Scientist: What is the target?

Colleague: A predicted nuclease of the RNase H fold, in the HicB family, from Paracoccaceae. The sequence may be just one domain of it.

Scientist: And the site?

Colleague: It spans strands, a helix and nearby loops. The binder is a nanobody of 122 residues. All structures and binding effects here are computed, and none is measured.

Scientist: I have both sequences, numbered sequentially along each chain rather than by an antibody scheme.

Target: MSVGKEMRCYTAIVHKDEGSALGLTFLDLPGCFAAADGWADVQRAAVEALDLWFEDAEDVEPEALDVIRARPEVQAQIAAGATSVTVPWRRR

Starting nanobody: QVQLVESGGGLVQAGASLRLSCAASGSSVNSKGSIMGWYRQAPGKQRELVAAIMGSGRPLNYADSVKGRFTISRDRAKNMVYLQMNSLKPEDTAVYYCNFRDFGSSRVENSWGQGTQVTVSS

Modelled complex:
Amino acid sequence: MSVGKEMRCYTAIVHKDEGSALGLTFLDLPGCFAAADGWADVQRAAVEALDLWFEDAEDVEPEALDVIRARPEVQAQIAAGATSVTVPWRRR
Amino acid sequence: QVQLVESGGGLVQAGASLRLSCAASGSSVNSKGSIMGWYRQAPGKQRELVAAIMGSGRPLNYADSVKGRFTISRDRAKNMVYLQMNSLKPEDTAVYYCNFRDFGSSRVENSWGQGTQVTVSS
């Protein structure tokens, strides 16, 4: 464990509609969303969304990636064309 | 800066329907990377997600407690977001807030409306 604020990795599902921005939904944080114009912006947008979420929210430990990937609803979204991403985050 | 005005709240009996509206105005309302949503807060509870929608009109998620009963939609031409609430339950009683977020270049815009009260009597 780090001496200060620990690094955690949250998992988001990324969706892209034709002609649209990328949408991000954080699987462990109901109501935490981000959007990015392209893949180059996904990390920045995700970190900003987590910063906003945790300004007022209680601490929530992320689930391990393999546990998240086993969830039926996650498997269905991946099968429909979504992608999962892992977002390293540290409280500011 | 985006300004949000909610309307459509009220007092209804369980089983009834309501439609909430959120009018958005301001310089970034048409951003493809924006997200609008409805959140609610009951007395003594934290604000919680109800539904969220992308600027493109793609719904992102619904709270489990409202799935199958509530529908979020957007009229991009009018800069309106709607929440159709069917089969209302006393547990849906809360102040409902419209939210706008834009994850643009250098800082996140995060705007909230003043809220509209929904009360569902048994």

What does S56F/R101M do?

Colleague: In the binder, CDR2's S56 grazes target D17 and S20, and CDR3's R101 grazes target G31 and F33. The candidate outperforms the start in silico and becomes the current lead. F56 rests against target D17 and E18, while M101 brushes F33. Binder R58 loses its salt bridge to D17. Better loop coverage or removing a charge beside F33 could explain the gain.

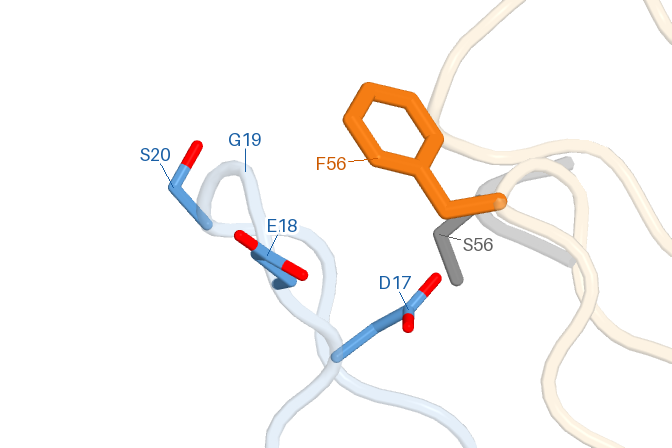
S56F near target D17, E18 and S20, with the old side chain gray, the new one orange and target residues blue. Dashes in these pictures mark polar contacts in a single prediction; some don't hold up in repeat predictions, and the text doesn't count them.

Scientist: What about K32I/N110Y?

Colleague: Binder K32, in CDR1, lightly contacts target A21, and N110, in CDR3, skims target L52. Predicted binding is reduced. I32 packs against target A21 and D37, and Y110 against L52, but binder F103 loses target A49. Removing a positive charge near acidic D37 may outweigh the added packing.

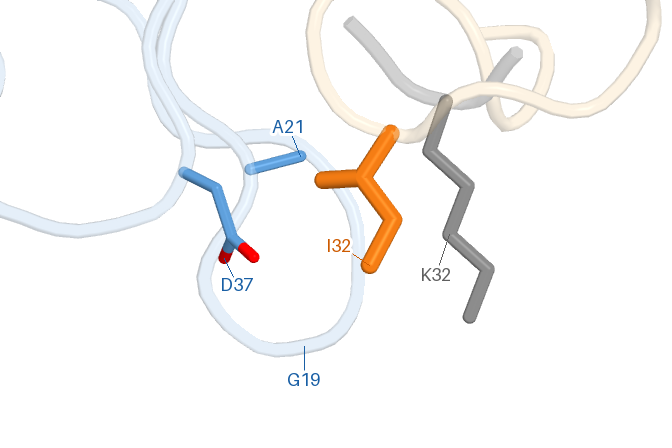
K32I beside target G19, A21 and D37.

Scientist: How does F56W/F103M fare?

Colleague: Binder F56 lies against target D17 and E18, and CDR3's F103 covers target F33, A34, A35, A45 and A49. This candidate ranks lower. W56 shifts to target G19, and M103 touches A34, E48 and A49. A flexible methionine may cover the alanine patch less well than a flat ring, though the tryptophan could also contribute.

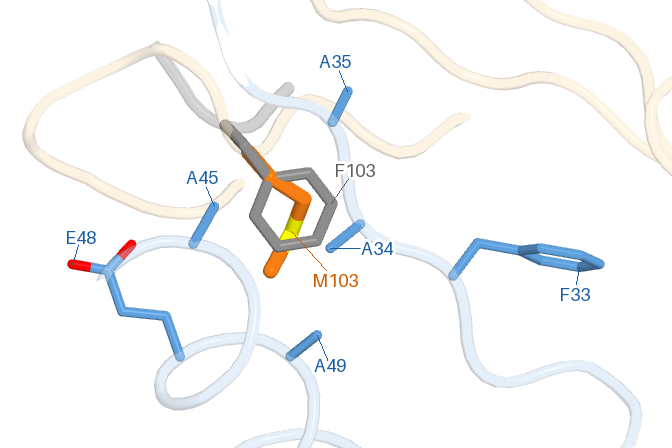
F103M with target F33, A34, A35, A45, E48 and A49.

Scientist: And G33D/F103G?

Colleague: The binder's G33, in CDR1, sits lightly against target A21 and A35, while F103 occupies that same patch. The pair brings a predicted loss. Binder D33 lands near target D37, G103 only grazes A35, and binder I35 loses target A34. Charge repulsion and lost hydrophobic packing are both plausible causes.

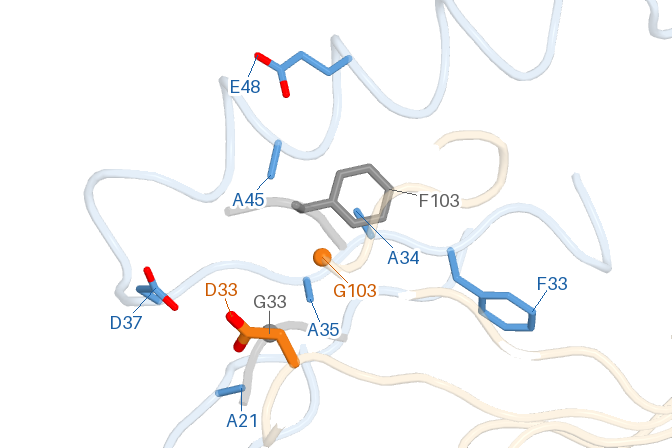
F103G and G33D among target A21, F33, A34, A35, D37 and A45.

Scientist: What happens with R58Y/S106D?

Colleague: Binder R58, in CDR2, leans on target H15, and CDR3's S106 has no lasting contact. Predicted binding is essentially unchanged, so neither substitution is kept. Y58 packs against target H15 and D17 and makes a backbone hydrogen bond with D17, while D106 stays clear of the target. The extra contacts bring no evident benefit here.

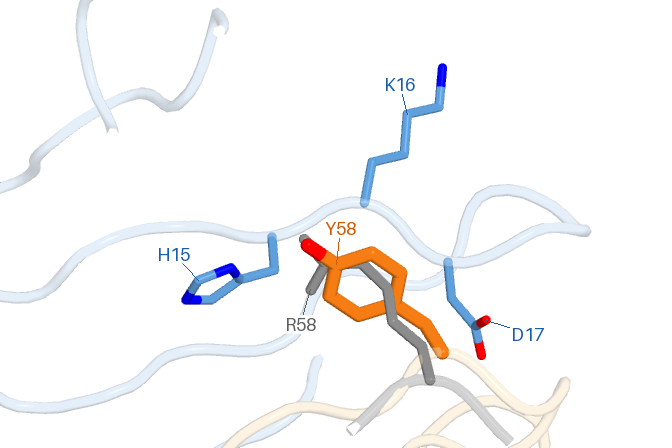
R58Y next to target H15, K16 and D17.

Scientist: What of G55K/L60V, both in CDR2?

Colleague: Binder G55 just reaches target D17, and L60 sits on target T25 and F33. The candidate underperforms by a wide margin in silico. It has no reliable modelled pose, so there are no new contacts to interpret. Lysine might crowd the loop, or the shorter valine might fall short of the target's strands.

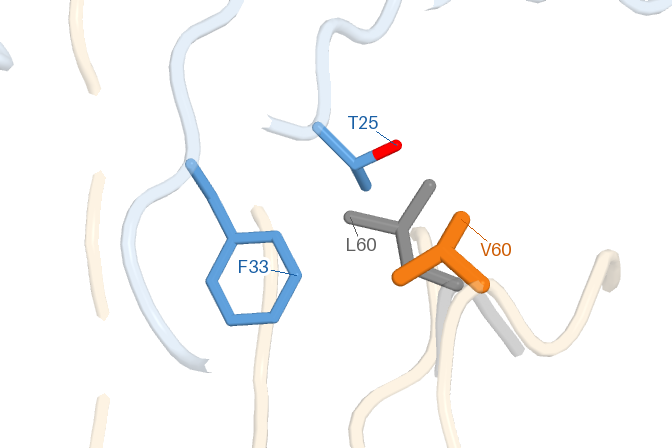
L60V with target T25 and F33.

Scientist: How about A52L/F103L?

Colleague: The binder's A52, in CDR2, packs against target F33, and F103 spans F33 and the neighboring alanines. The predicted loss is large, and the binder cannot be placed with confidence. Perhaps leucine needs more room than position 52 offers, though replacing the ring at 103 may matter too.

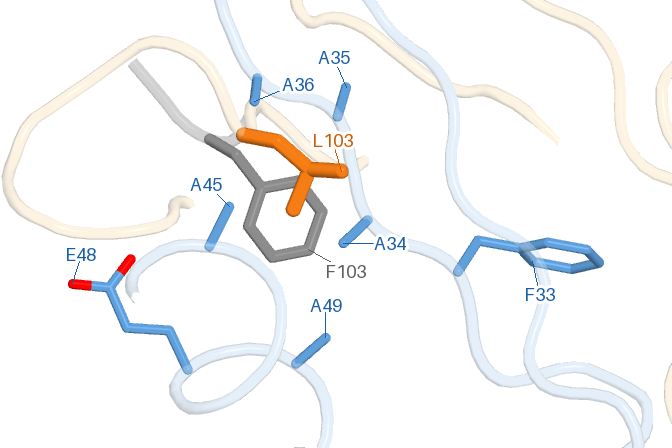
F103L, overlaid on the current lead's pose, with target F33, A34, A35, A45 and A49.

Scientist: What does G33L/R58Y give?

Colleague: Binder G33 makes only glancing contact with target A21 and A35, and R58 rests on H15. This one comes out far ahead in the prediction and becomes the current lead. L33 packs against target A21, A35, A36 and D37. Y58 again contacts H15 and makes its backbone hydrogen bond with D17. Binder K32 gains a salt bridge to D37, though F103 leaves target F33.

Scientist: Which substitution accounts for that?

Colleague: Neither appears alone. R58Y made little difference alongside S106D, which suggests that leucine filling the space beside the alanines matters more, but the two may cooperate.

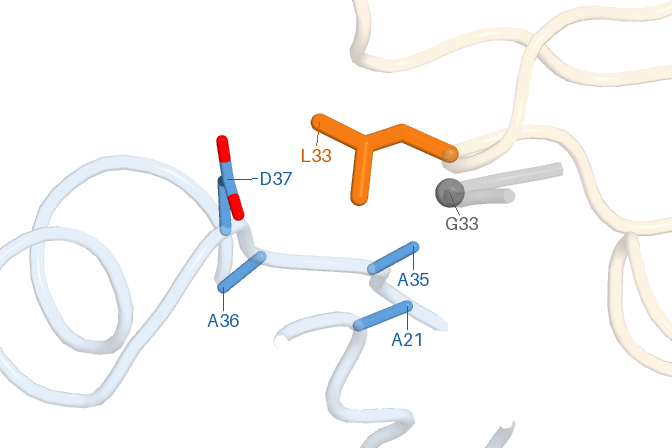
G33L against target A21, A35, A36 and D37.

Scientist: And F56P/N61M?

Colleague: Binder F56 packs on target D17 and E18, with a backbone hydrogen bond to D17, and CDR2's N61 touches target F33. The candidate ranks about level, and the current lead stays. P56 only brushes E18, while M61 reaches both T25 and F33. Binder K32 loses its salt bridge and Y58 its backbone hydrogen bond. The methionine's packing may offset these losses.

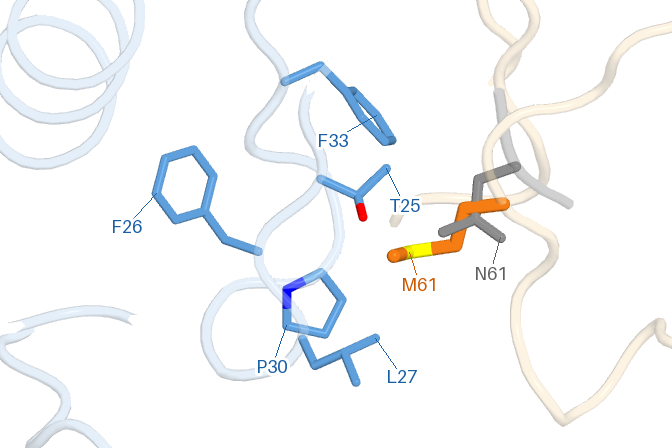
N61M near target T25, L27, P30 and F33.

Scientist: What about F103R/V108H in CDR3?

Colleague: Binder F103 now covers target A34, A35, A45 and A49, and V108 touches target E48. There is no clear predicted gain or loss, so the pair is dropped. R103 packs on A34 and A35 and hydrogen bonds to the backbone of target F33. H108 hydrogen bonds to E48 and reaches L52. However, binder I35 loses packing, and framework Y39 loses its hydrogen bond to target G31. New polar contacts seem to balance what is given up.

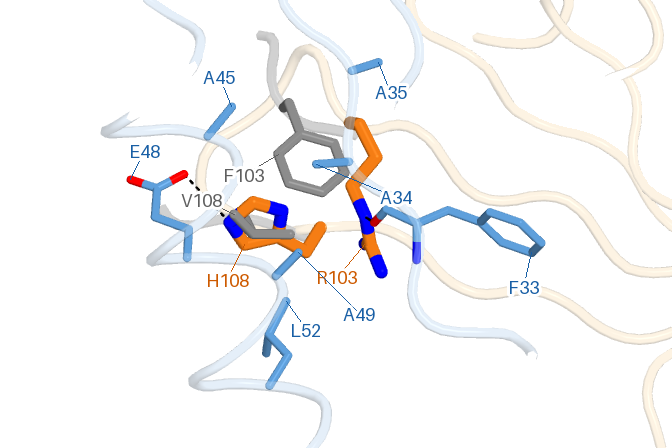
F103R and V108H with target F33, A34, A35, E48 and L52.

Scientist: How does K32R/A52Y do?

Colleague: Binder K32 forms the salt bridge with target D37, and A52 sits against target F33. Predicted binding is sharply reduced, with no dependable pose. Arginine preserves the charge, so tyrosine's bulk is the likelier cause. Both candidates that enlarge position 52 lose a reliable pose, although each carries another substitution.

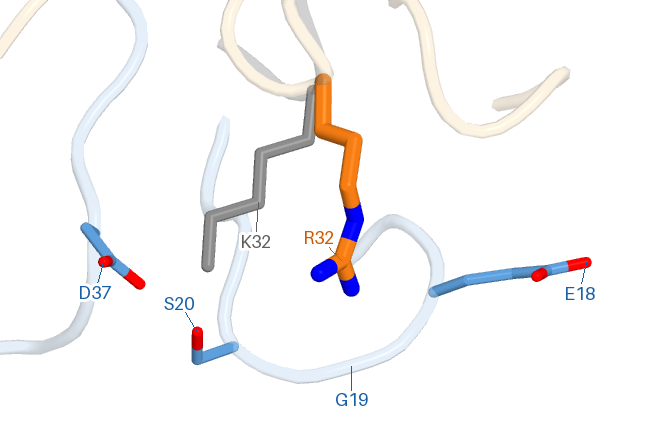
K32R, overlaid on the current lead's pose, near target E18, S20 and D37.

Scientist: F56S/M101R restores two starting residues. What follows?

Colleague: Binder F56 lies along target D17 and E18, and M101 skims target F33 and L52. The candidate ranks far lower. S56 merely grazes S20, and R101 hydrogen bonds to the backbone of target G31. Binder M54 and G55 lose their contacts with D17, and L33 loses A21. Since proline was tolerated at 56 alongside N61M, arginine beside a hydrophobic surface may bear much of the cost, but the two effects are not separated.

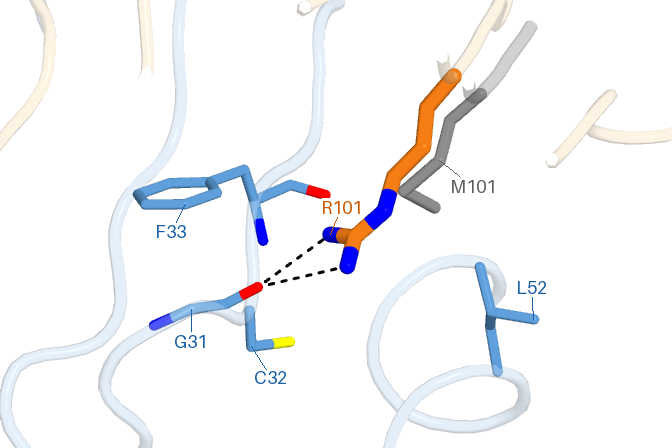
M101R beside target G31, C32, F33 and L52.

Scientist: What does F103Y/V108T do?

Colleague: Binder F103 sits on the target's alanine patch, and V108 against E48. The pair comes out behind in the prediction. Y103 hydrogen bonds to the backbone of target F33 and packs on F33, A34 and A35, leaving A45 and A49. T108 moves to L52. As with arginine at 103, binder Y39 loses its bond to G31. Perhaps the polar tip draws the side chain off the helix, this time without a bond to E48 to compensate.

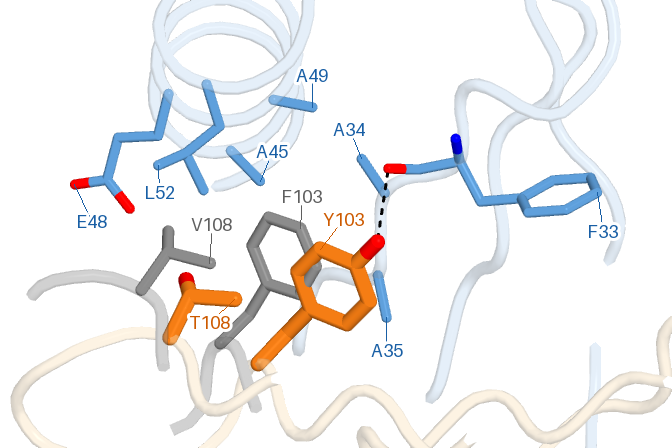
F103Y and V108T among target F33, A34, A35, A45, E48, A49 and L52.

Scientist: And Y58W/N110H?

Colleague: Binder Y58 contacts target H15 and D17, including the backbone hydrogen bond, and N110 packs against target L52. The candidate underperforms in silico. W58 keeps only the packing on D17, while H110 still touches L52. The larger ring probably fits less well beside H15, though the histidine may share the cost.

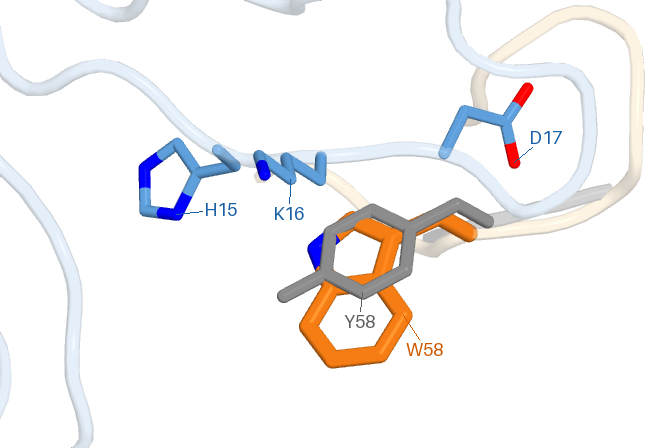
Y58W with target H15, K16 and D17.

Scientist: What happens with G55S/P59V?

Colleague: In CDR2, binder G55 makes a backbone hydrogen bond with target D17, and P59 has no persistent contact. Predicted binding is improved, making this the current lead. Neither new residue steadily touches the target, but binder Y58 gains a hydrogen bond to H15, and V108 packs on L52. Direct contacts don't explain the gain. Replacing glycine and proline may reshape the loop and reposition Y58.

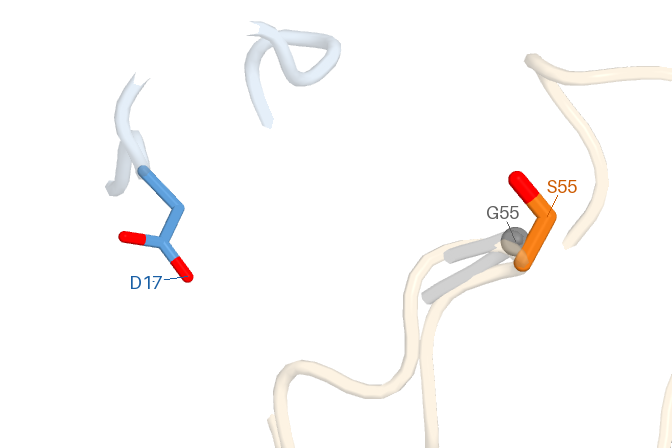
G55S near target D17.

Scientist: How about F56Y/S106I?

Colleague: Binder F56 now only brushes target D17, and S106 skims target E48. Predicted binding stays about the same, so the current lead stands. Y56 packs on D17 and E18 with a backbone hydrogen bond to D17, and I106 grazes target R44 and E48. Binder F103 gains a backbone hydrogen bond with R44, while M101 loses F33. These changes may simply cancel.

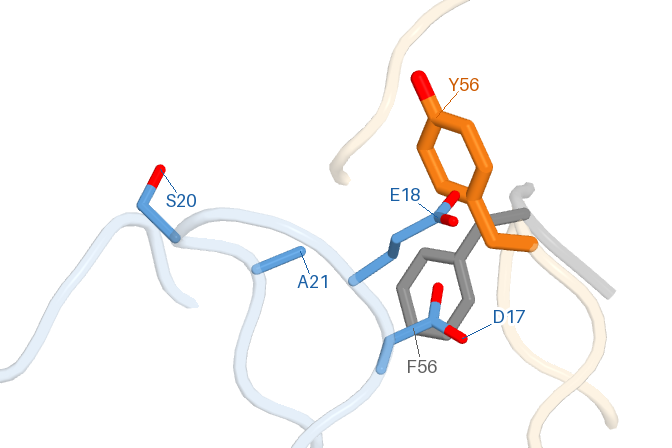
F56Y beside target D17, E18, S20 and A21.

Scientist: Which design is best overall?

Colleague: The one carrying G33L/G55S/S56F/R58Y/P59V/R101M. It ranks far higher than the start, and its interface is predicted with confidence.

Final nanobody: QVQLVESGGGLVQAGASLRLSCAASGSSVNSKLSIMGWYRQAPGKQRELVAAIMSFGYVLNYADSVKGRFTISRDRAKNMVYLQMNSLKPEDTAVYYCNFMDFGSSRVENSWGQGTQVTVSS

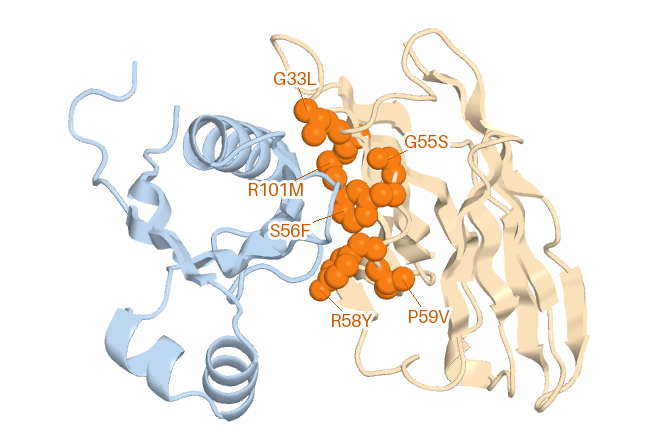
The final complex, with the target pale blue, the binder pale orange and side chains that differ from the start as orange spheres.

Scientist: So what does this target want from a binder?

Colleague: The predictions favor hydrophobic coverage of target F33 and the nearby alanines. Binder I35, L49, A52, L60, N61 and M101 surround F33. Leucine at binder 33 fills the space by target A21, A35 and A36, and M54 covers target A21 to G23. Phenylalanine at 103 bridges the strand and helix alanines, while V108 and N110 meet target L52. Hydrogen bonds complete the interface, from binder Y58 to H15, Y39 to the G31 backbone, and framework Q46 to target E58. Position 56 accepts some variety, and a small residue at 55 with valine at 59 is favored.

Scientist: And what should be avoided?

Colleague: The predictions argue against bulk at binder 52, an acid at 33 near target D37, and restoring serine at 56 with arginine at 101. They also suggest keeping K32, L60, Y58 and F103. Every candidate changes two positions, so each single-residue preference remains an inference.